# Designing a minibinder for the VWFA domain of Integrator subunit 14

A leucine on one of the target's helices stood out at this site, with the starting binder's long helix gathered around it. The target was the VWFA domain of Integrator complex subunit 14 from Drosophila melanogaster, and the binder was a 74-residue miniprotein. All structures and binding outcomes here were computed, and none was measured.

Target sequence: TLIALDASLSMLRPVPGRNEHTYQSLATKGIQHLLDNLTAAGKLEHVALLSYSTTAELKVDFTRDYDQVRQAVKKVEPVDKACLMSMLKAVVSIMSPWGNQNILQVVVFTD

Starting binder sequence: GPDELERVRLRLPVEPPPGVSVAQEVLRPSRGAPLFVGTLRWTPATRPSPEALERILLEARRDARRRVAAELAQ

In silico complex, binder last:
Amino acid sequence: TLIALDASLSMLRPVPGRNEHTYQSLATKGIQHLLDNLTAAGKLEHVALLSYSTTAELKVDFTRDYDQVRQAVKKVEPVDKACLMSMLKAVVSIMSPWGNQNILQVVVFTD
Amino acid sequence: GPDELERVRLRLPVEPPPGVSVAQEVLRPSRGAPLFVGTLRWTPATRPSPEALERILLEARRDARRRVAAELAQ
């Protein structure tokens, strides 16, 4: 599973109706929940973290060490704008070595 | 608690390209605008182009935004 996290400046906006949360903080909670679910299922999946704005950066390569992913999410610093094409080009490139996998999955978190 | 997130899966009218599946979900606090969560899945044999994936994600997000906006207007 590849997690693609929108790291654009728009993610710093407060969520309308819940001013104590930003879109980034909501995404962080969503990612933590995803990782909790994968842990409860037995840690069978490798997880990677990709952040994107105008460019995409692989923050954590595929791992079963979900704590590494949890810490990396906290260190994402939003910049610039979101570019889906930059992210999707990176996704296709990153996932190409997994040619023996039955199903490739990307989960995109964005506002 | 009051910060509990609700995950709602949206049924989309968009047909994905062969060999690719798409699911669009929203994560929302009990009151507030949602965060969009898009899942793309494919097999390695499918080899979808970035352009095909972008089209599907943009359409799914646009439809999700329309449905959320209609729901909030109630």

That leucine was the target's Leu88, flanked by Leu84 and Met85. Beside it, the binder's third strand paired with the target strand running from Leu104 to Thr110, while binder loops reached the target's Pro16, Arg18, Leu26 and Lys29. Each trial changed the incumbent, the best design so far, and was compared with it.

## Trial 1: Arg41Trp/Leu57Asn

Arg41Trp/Leu57Asn was computed to be unfavorable, and the binder could no longer be placed reliably. Arg41, on the third strand, had hydrogen-bonded to and lain against the target's Gln105, while Leu57, on the helix, had covered Leu88. Losing the flexible hydrogen-bond donor or putting a polar amide into a hydrophobic contact could each have been responsible.

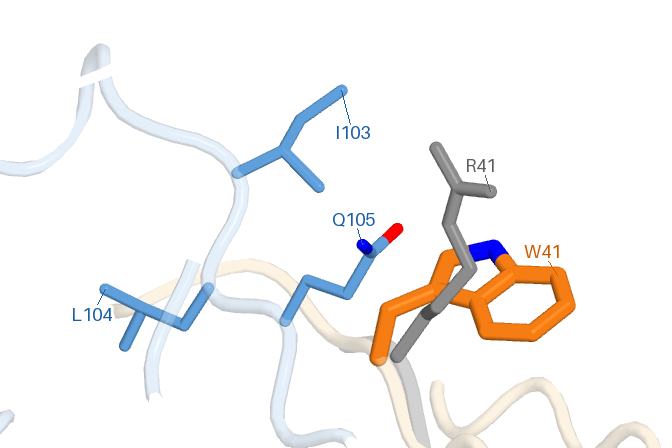
Arg41Trp near the target's Ile103, Leu104 and Gln105, with the old side chain gray, the new one orange and target residues blue. Here and below, any dashes link polar atoms that lie close in one sampled model; only those that persist from model to model count as bonds in the text.

## Trial 2: Gly32Asn/Leu57Val

The calculation disfavored Gly32Asn/Leu57Val, finding no dependable binding position. Gly32, in a loop, had only grazed the target's Pro16. Valine kept position 57 hydrophobic, but it is shorter than leucine and less suited to a helix. It may have fallen short of the target's Leu88, although the loop may also have needed glycine's flexibility.

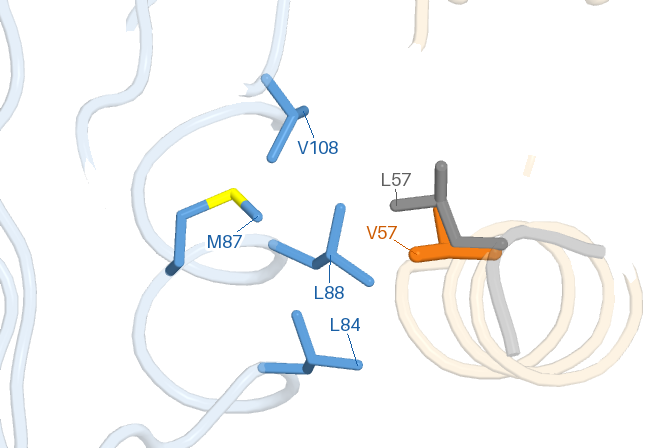
Leu57Val beside the target's Leu84, Met87, Leu88 and Val108.

## Trial 3: Phe36His

Phe36His left predicted affinity about the same, and the incumbent stayed. Both residues made the backbone hydrogen bond to the target's Thr110. The side-chain contact shifted from Asp111 to Thr110, and binder Asp3 lost its hydrogen bond to the target's His21. A more polar ring was tolerated, perhaps because the backbone did most of the work here.

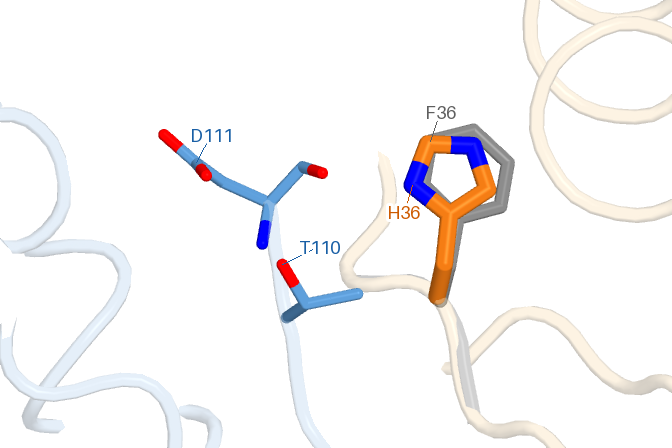
Phe36His next to the target's Thr110 and Asp111.

## Trial 4: Leu53Ile/Leu58Ile

Predicted affinity decreased with Leu53Ile/Leu58Ile, and the modelled complex became uncertain. These helix leucines had rested on the target's Leu88 and Leu84, respectively. Isoleucine has the same volume as leucine but branches next to the backbone, which may have spoiled the fit or the helix. This trial could not separate the two positions.

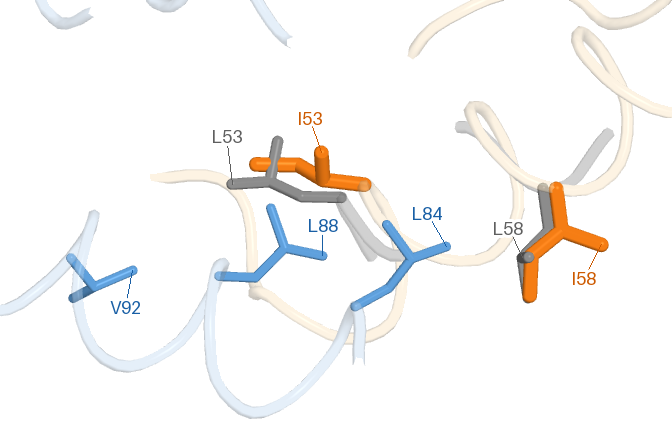
Leu53Ile/Leu58Ile with the target's Leu84, Leu88 and Val92.

## Trial 5: Leu40Ile

Leu40Ile was computed to be roughly neutral and was not adopted. This strand residue kept its backbone hydrogen bond to the target's Val106, and isoleucine added side-chain contact with that valine. Branching near the backbone suits strands, which may explain the tolerance, but the extra contact brought no clear gain.

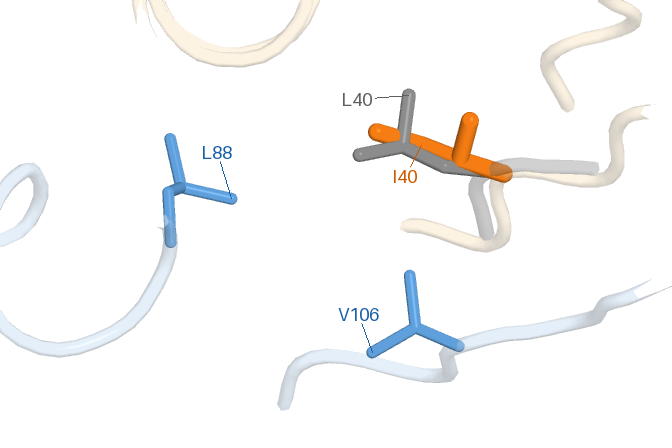
Leu40Ile near the target's Leu88 and Val106.

## Trial 6: Leu35Tyr

Leu35Tyr was disfavored by the calculation, which gave no trustworthy arrangement of the two proteins. Leu35, on the third strand, had nestled against the target's Leu26, Ala27 and Thr110. This largely nonpolar recess probably had too little room for an aromatic ring and no good partner for a hydroxyl.

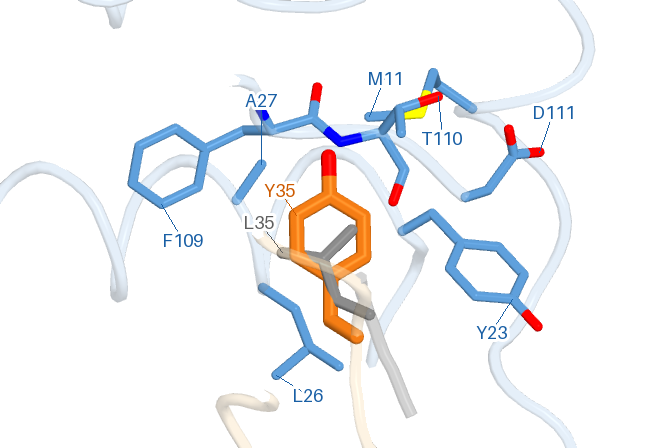
Leu35Tyr among the target's Met11, Tyr23, Leu26, Ala27, Phe109, Thr110 and Asp111.

## Trial 7: Glu54Arg

With Glu54Arg, predicted affinity hardly moved, so the incumbent stood. Arginine lay across the target's Met85 and Leu88 as glutamate had, suggesting that this helix position contributed through its aliphatic stem more than its charge. Elsewhere, binder Leu57 reached the target's Val108, Phe36 traded Asp111 for Thr110, and Asp3 lost its bond to His21.

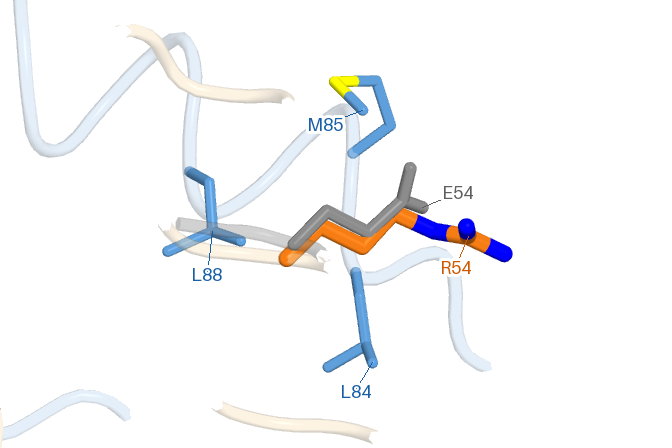
Glu54Arg beside the target's Leu84, Met85 and Leu88.

## Trial 8: Leu53Ile

Leu53Ile alone was computed to be unfavorable, again leaving the binder's position unresolved. Disturbing this helix leucine, which had pressed on the target's Leu88, was therefore enough to account for trial 4, and the effect of Leu58Ile remained unknown. Side-chain shape evidently mattered here as well as hydrophobicity.

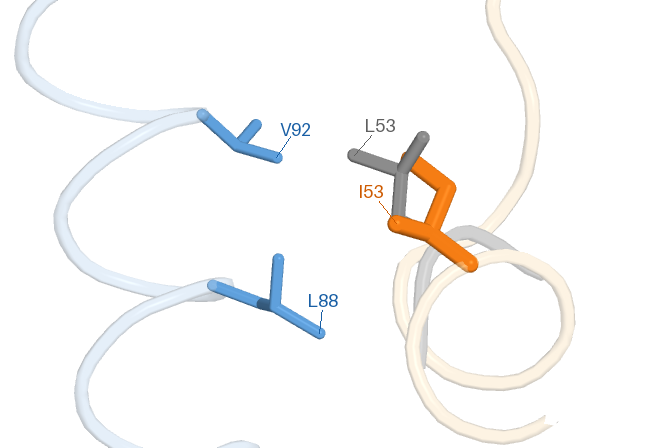
Leu53Ile facing the target's Leu88 and Val92.

## Trial 9: Arg31Leu/Trp42Gly

Arg31Leu/Trp42Gly decreased predicted affinity, and no convincing complex emerged. Loop residue Arg31 had merely brushed the target's Gly17 and Arg18. Trp42, on the third strand, had covered Val91, Met95, Leu104 and Val106 and made a backbone hydrogen bond to Leu104. Stripping the ring from that hydrophobic patch was the likelier cause, though neither change was tested alone.

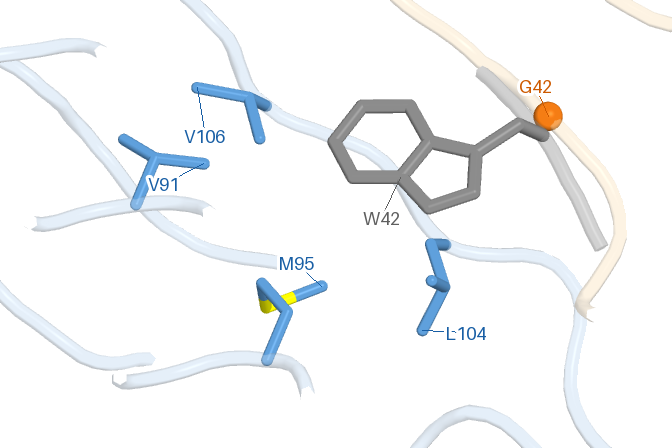
Trp42Gly by the target's Val91, Met95, Leu104 and Val106.

## Trial 10: Gly38Ala

The calculation was indifferent to Gly38Ala, and it was set aside. Alanine preserved the strand's backbone hydrogen bond to the target's Val108 and gained no contact. The position did not require glycine, but a methyl group was apparently too short to reach anything useful.

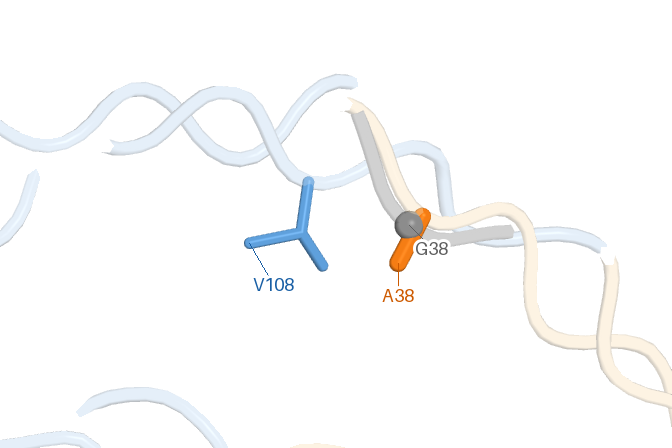
Gly38Ala opposite the target's Val108.

## Trial 11: Gly38Phe/Pro44Gly

Gly38Phe/Pro44Gly was computed to be favorable and became the incumbent. Phe38 kept the backbone bond to the target's Val108 and laid its ring on Thr110, which binder Phe36 now also touched. In the loop after the strand, Gly44 gave up proline's contacts with the target's Gly99 and Gln101. Binder Asp3 also lost its bond to His21, and Trp42 its packing against Leu104. The larger side chain at 38 offered a plausible explanation, but a more flexible loop could have contributed too.

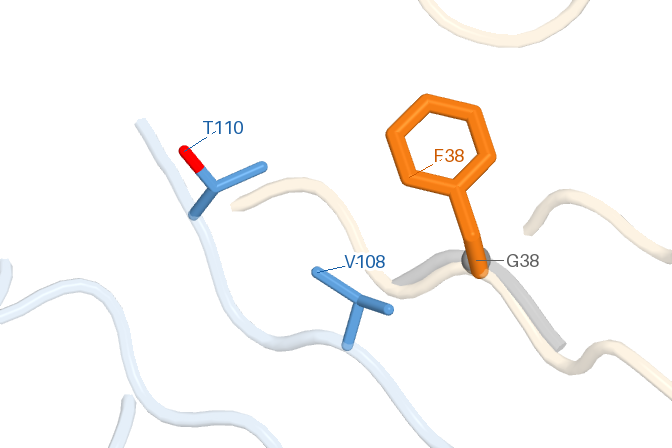
Gly38Phe with the target's Val108 and Thr110.

## Trial 12: Trp42Phe

Trp42Phe made no clear difference to predicted affinity and was not kept. In the incumbent, Trp42's steady contact was with the target's Val106. Phenylalanine touched Val91, Met95, Leu104 and Val106 and made the backbone bond to Leu104, while binder Leu40 gained contact with Val106. Either aromatic ring seemed adequate for this nonpolar patch.

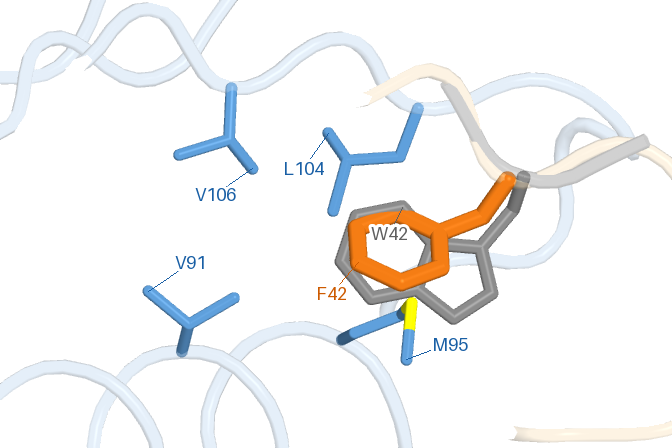
Trp42Phe amid the target's Val91, Met95, Leu104 and Val106.

## Trial 13: Glu51Asp

Predicted affinity was essentially unchanged by Glu51Asp, and the incumbent remained. The shorter helix side chain scarcely reached the target's Met85, against which glutamate had rested. Binder Pro2 and Asp3 also lost their hydrogen bond and salt bridge, respectively, to the target's Arg18. These contacts appeared to be peripheral.

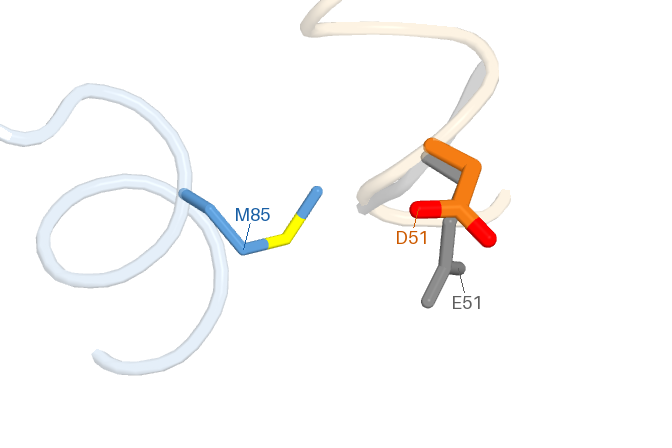
Glu51Asp near the target's Met85.

## Trial 14: Leu35Phe/Arg41His

Leu35Phe/Arg41His was disfavored by the calculation. Phe35 kept leucine's contacts with the target's Leu26, Ala27, Phe109 and Thr110 and added Tyr23, but His41 lost the hydrogen bond to Gln105 and hardly met the target. Although binder Phe38 gained Val108, Pro2 and Asp3 let go of Arg18, and Ala33 lost its backbone bond to Pro16. The ring at 35 may have displaced the nearby loops, consistent with the tyrosine result, but the change at 41 could equally have been costly.

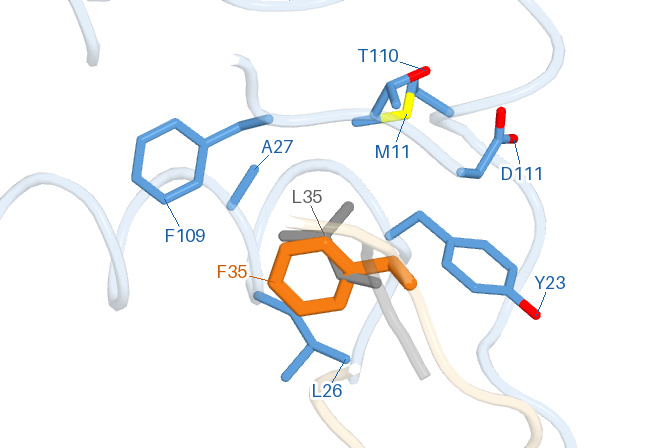
Leu35Phe surrounded by the target's Met11, Tyr23, Leu26, Ala27, Phe109, Thr110 and Asp111.

## Trial 15: Trp42Phe/Leu53Ala

Predicted affinity fell with Trp42Phe/Leu53Ala. Phe42 touched the target's Met95 and Leu104, with a backbone bond to the latter, but not Val106. Ala53 still met Leu88, while binder Leu5, Phe36 and Pro50 lost contact with Leu26, Thr110 and Met85, respectively. Since Trp42Phe alone had been neutral, Leu53Ala was the likelier cause. Alanine probably covered too little of Leu88, where isoleucine had offered the wrong shape.

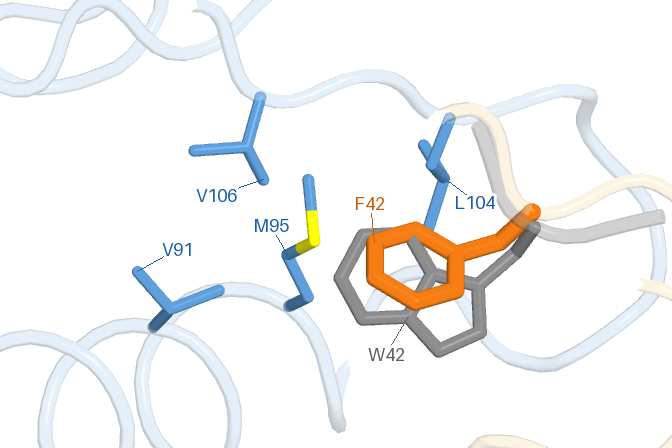
Trp42Phe alongside the target's Val91, Met95, Leu104 and Val106.

## Trial 16: Pro29Met

Pro29Met increased predicted affinity by a large margin and became the incumbent. Proline, in a binder loop, had touched the target's Arg18 and Leu26. Methionine kept both and extended to His21 and Lys29, while binder Leu27 gained contact with Phe109. A long, flexible, nonpolar chain probably suited a surface formed by a leucine, a histidine ring and the stems of charged residues. Removing proline's backbone constraint may also have helped.

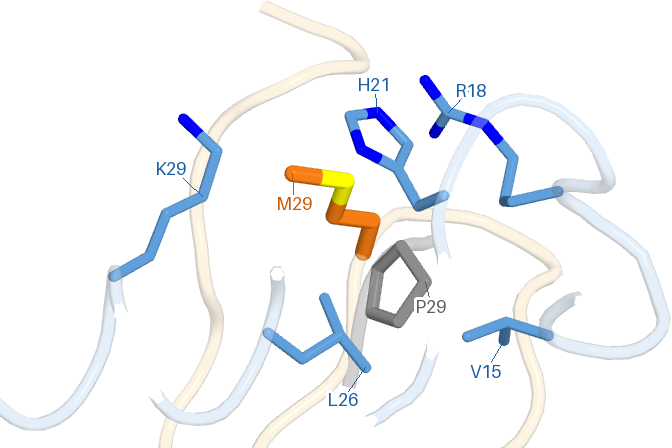
Pro29Met among the target's Val15, Arg18, His21, Leu26 and Lys29.

## Trial 17: Leu40Phe/Pro50Phe

Leu40Phe/Pro50Phe was computed to be unfavorable. Phe40 kept the backbone bond to the target's Val106 and added contact with Val108, while Phe50, on the helix, touched Met85, Leu88, Lys89 and Val92 as proline had. Binder Trp42 regained Leu104, and Gly44 and Ala45 formed backbone bonds to Asn102 and Asn100. Against that, binder Arg47 lost its bond to Gly99, and Glu51 left Met85. The contacts did not readily explain the outcome.

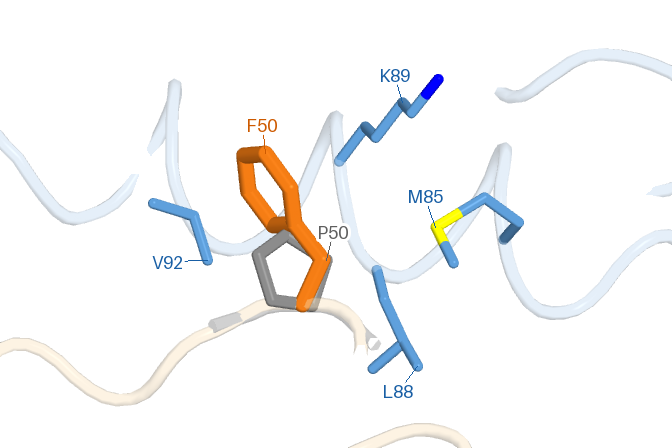
Pro50Phe against the target's Met85, Leu88, Lys89 and Val92.

## Trial 18: Arg7Tyr

The calculation favored Arg7Tyr, making it the incumbent. Arg7, on the binder's first strand, had only skimmed the target's Asn37. Tyrosine lay against His33 and hydrogen-bonded to the backbone of Gly30, so a ring with a polar tip apparently suited this stretch of target helix. Binder Leu27 moved from Phe109 to Leu26, Leu35 gained Asp111 and Trp42 regained Leu104, while Arg47 lost its bond to Gly99.

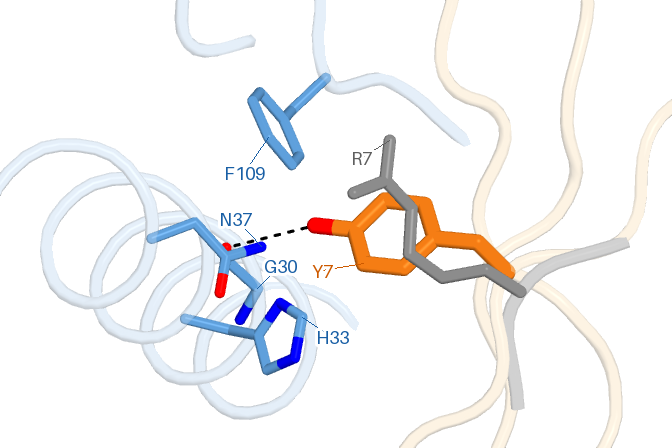
Arg7Tyr with the target's Gly30, His33, Asn37 and Phe109.

## The resulting design

The best design overall carried Arg7Tyr/Pro29Met/Gly38Phe/Pro44Gly. Its predicted affinity was far higher than that of the starting binder, and its interface was modelled with confidence.

Final binder sequence: GPDELEYVRLRLPVEPPPGVSVAQEVLRMSRGAPLFVFTLRWTGATRPSPEALERILLEARRDARRRVAAELAQ

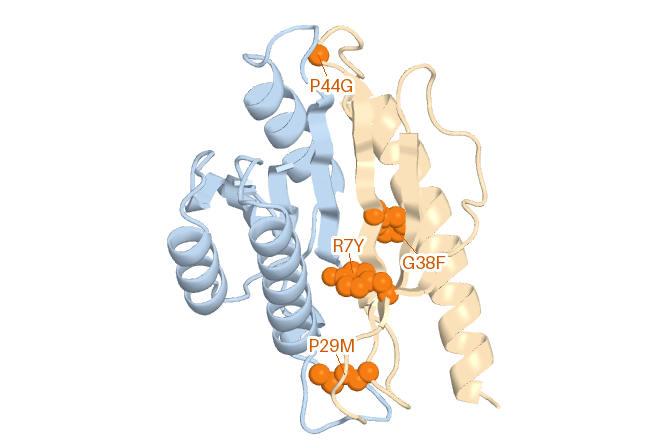
The whole final complex, with the target pale blue, the binder pale orange and the side chains that differ from the start as orange spheres.

## What this target wants from a binder

The predictions favored a binder strand paired with the target's Leu104, Val106, Val108 and Thr110, with hydrophobic support on both sides. On one side, binder Leu35 filled the recess by the target's Leu26 and Ala27. On the other, tryptophan or phenylalanine at 42 covered the patch around Met95 and Val106, and helix residues Leu53 and Leu57 covered Leu88.

The computed gains came from reaching further across the target. Methionine at binder position 29, between the target's His21, Leu26 and Lys29, gave the largest. Tyrosine at 7, against Gly30 and His33, also helped, as did phenylalanine at 38 combined with glycine at 44. Binder positions 36, 40, 51 and 54 tolerated histidine, isoleucine, aspartate and arginine, respectively, without benefit.

The predictions argued most directly against tyrosine at 35 and isoleucine at 53, and probably alanine at 53. Evidence from paired changes only also suggested avoiding phenylalanine at 35, replacement of Arg41 or Leu57, glycine at 42, and phenylalanines at 40 and 50 together.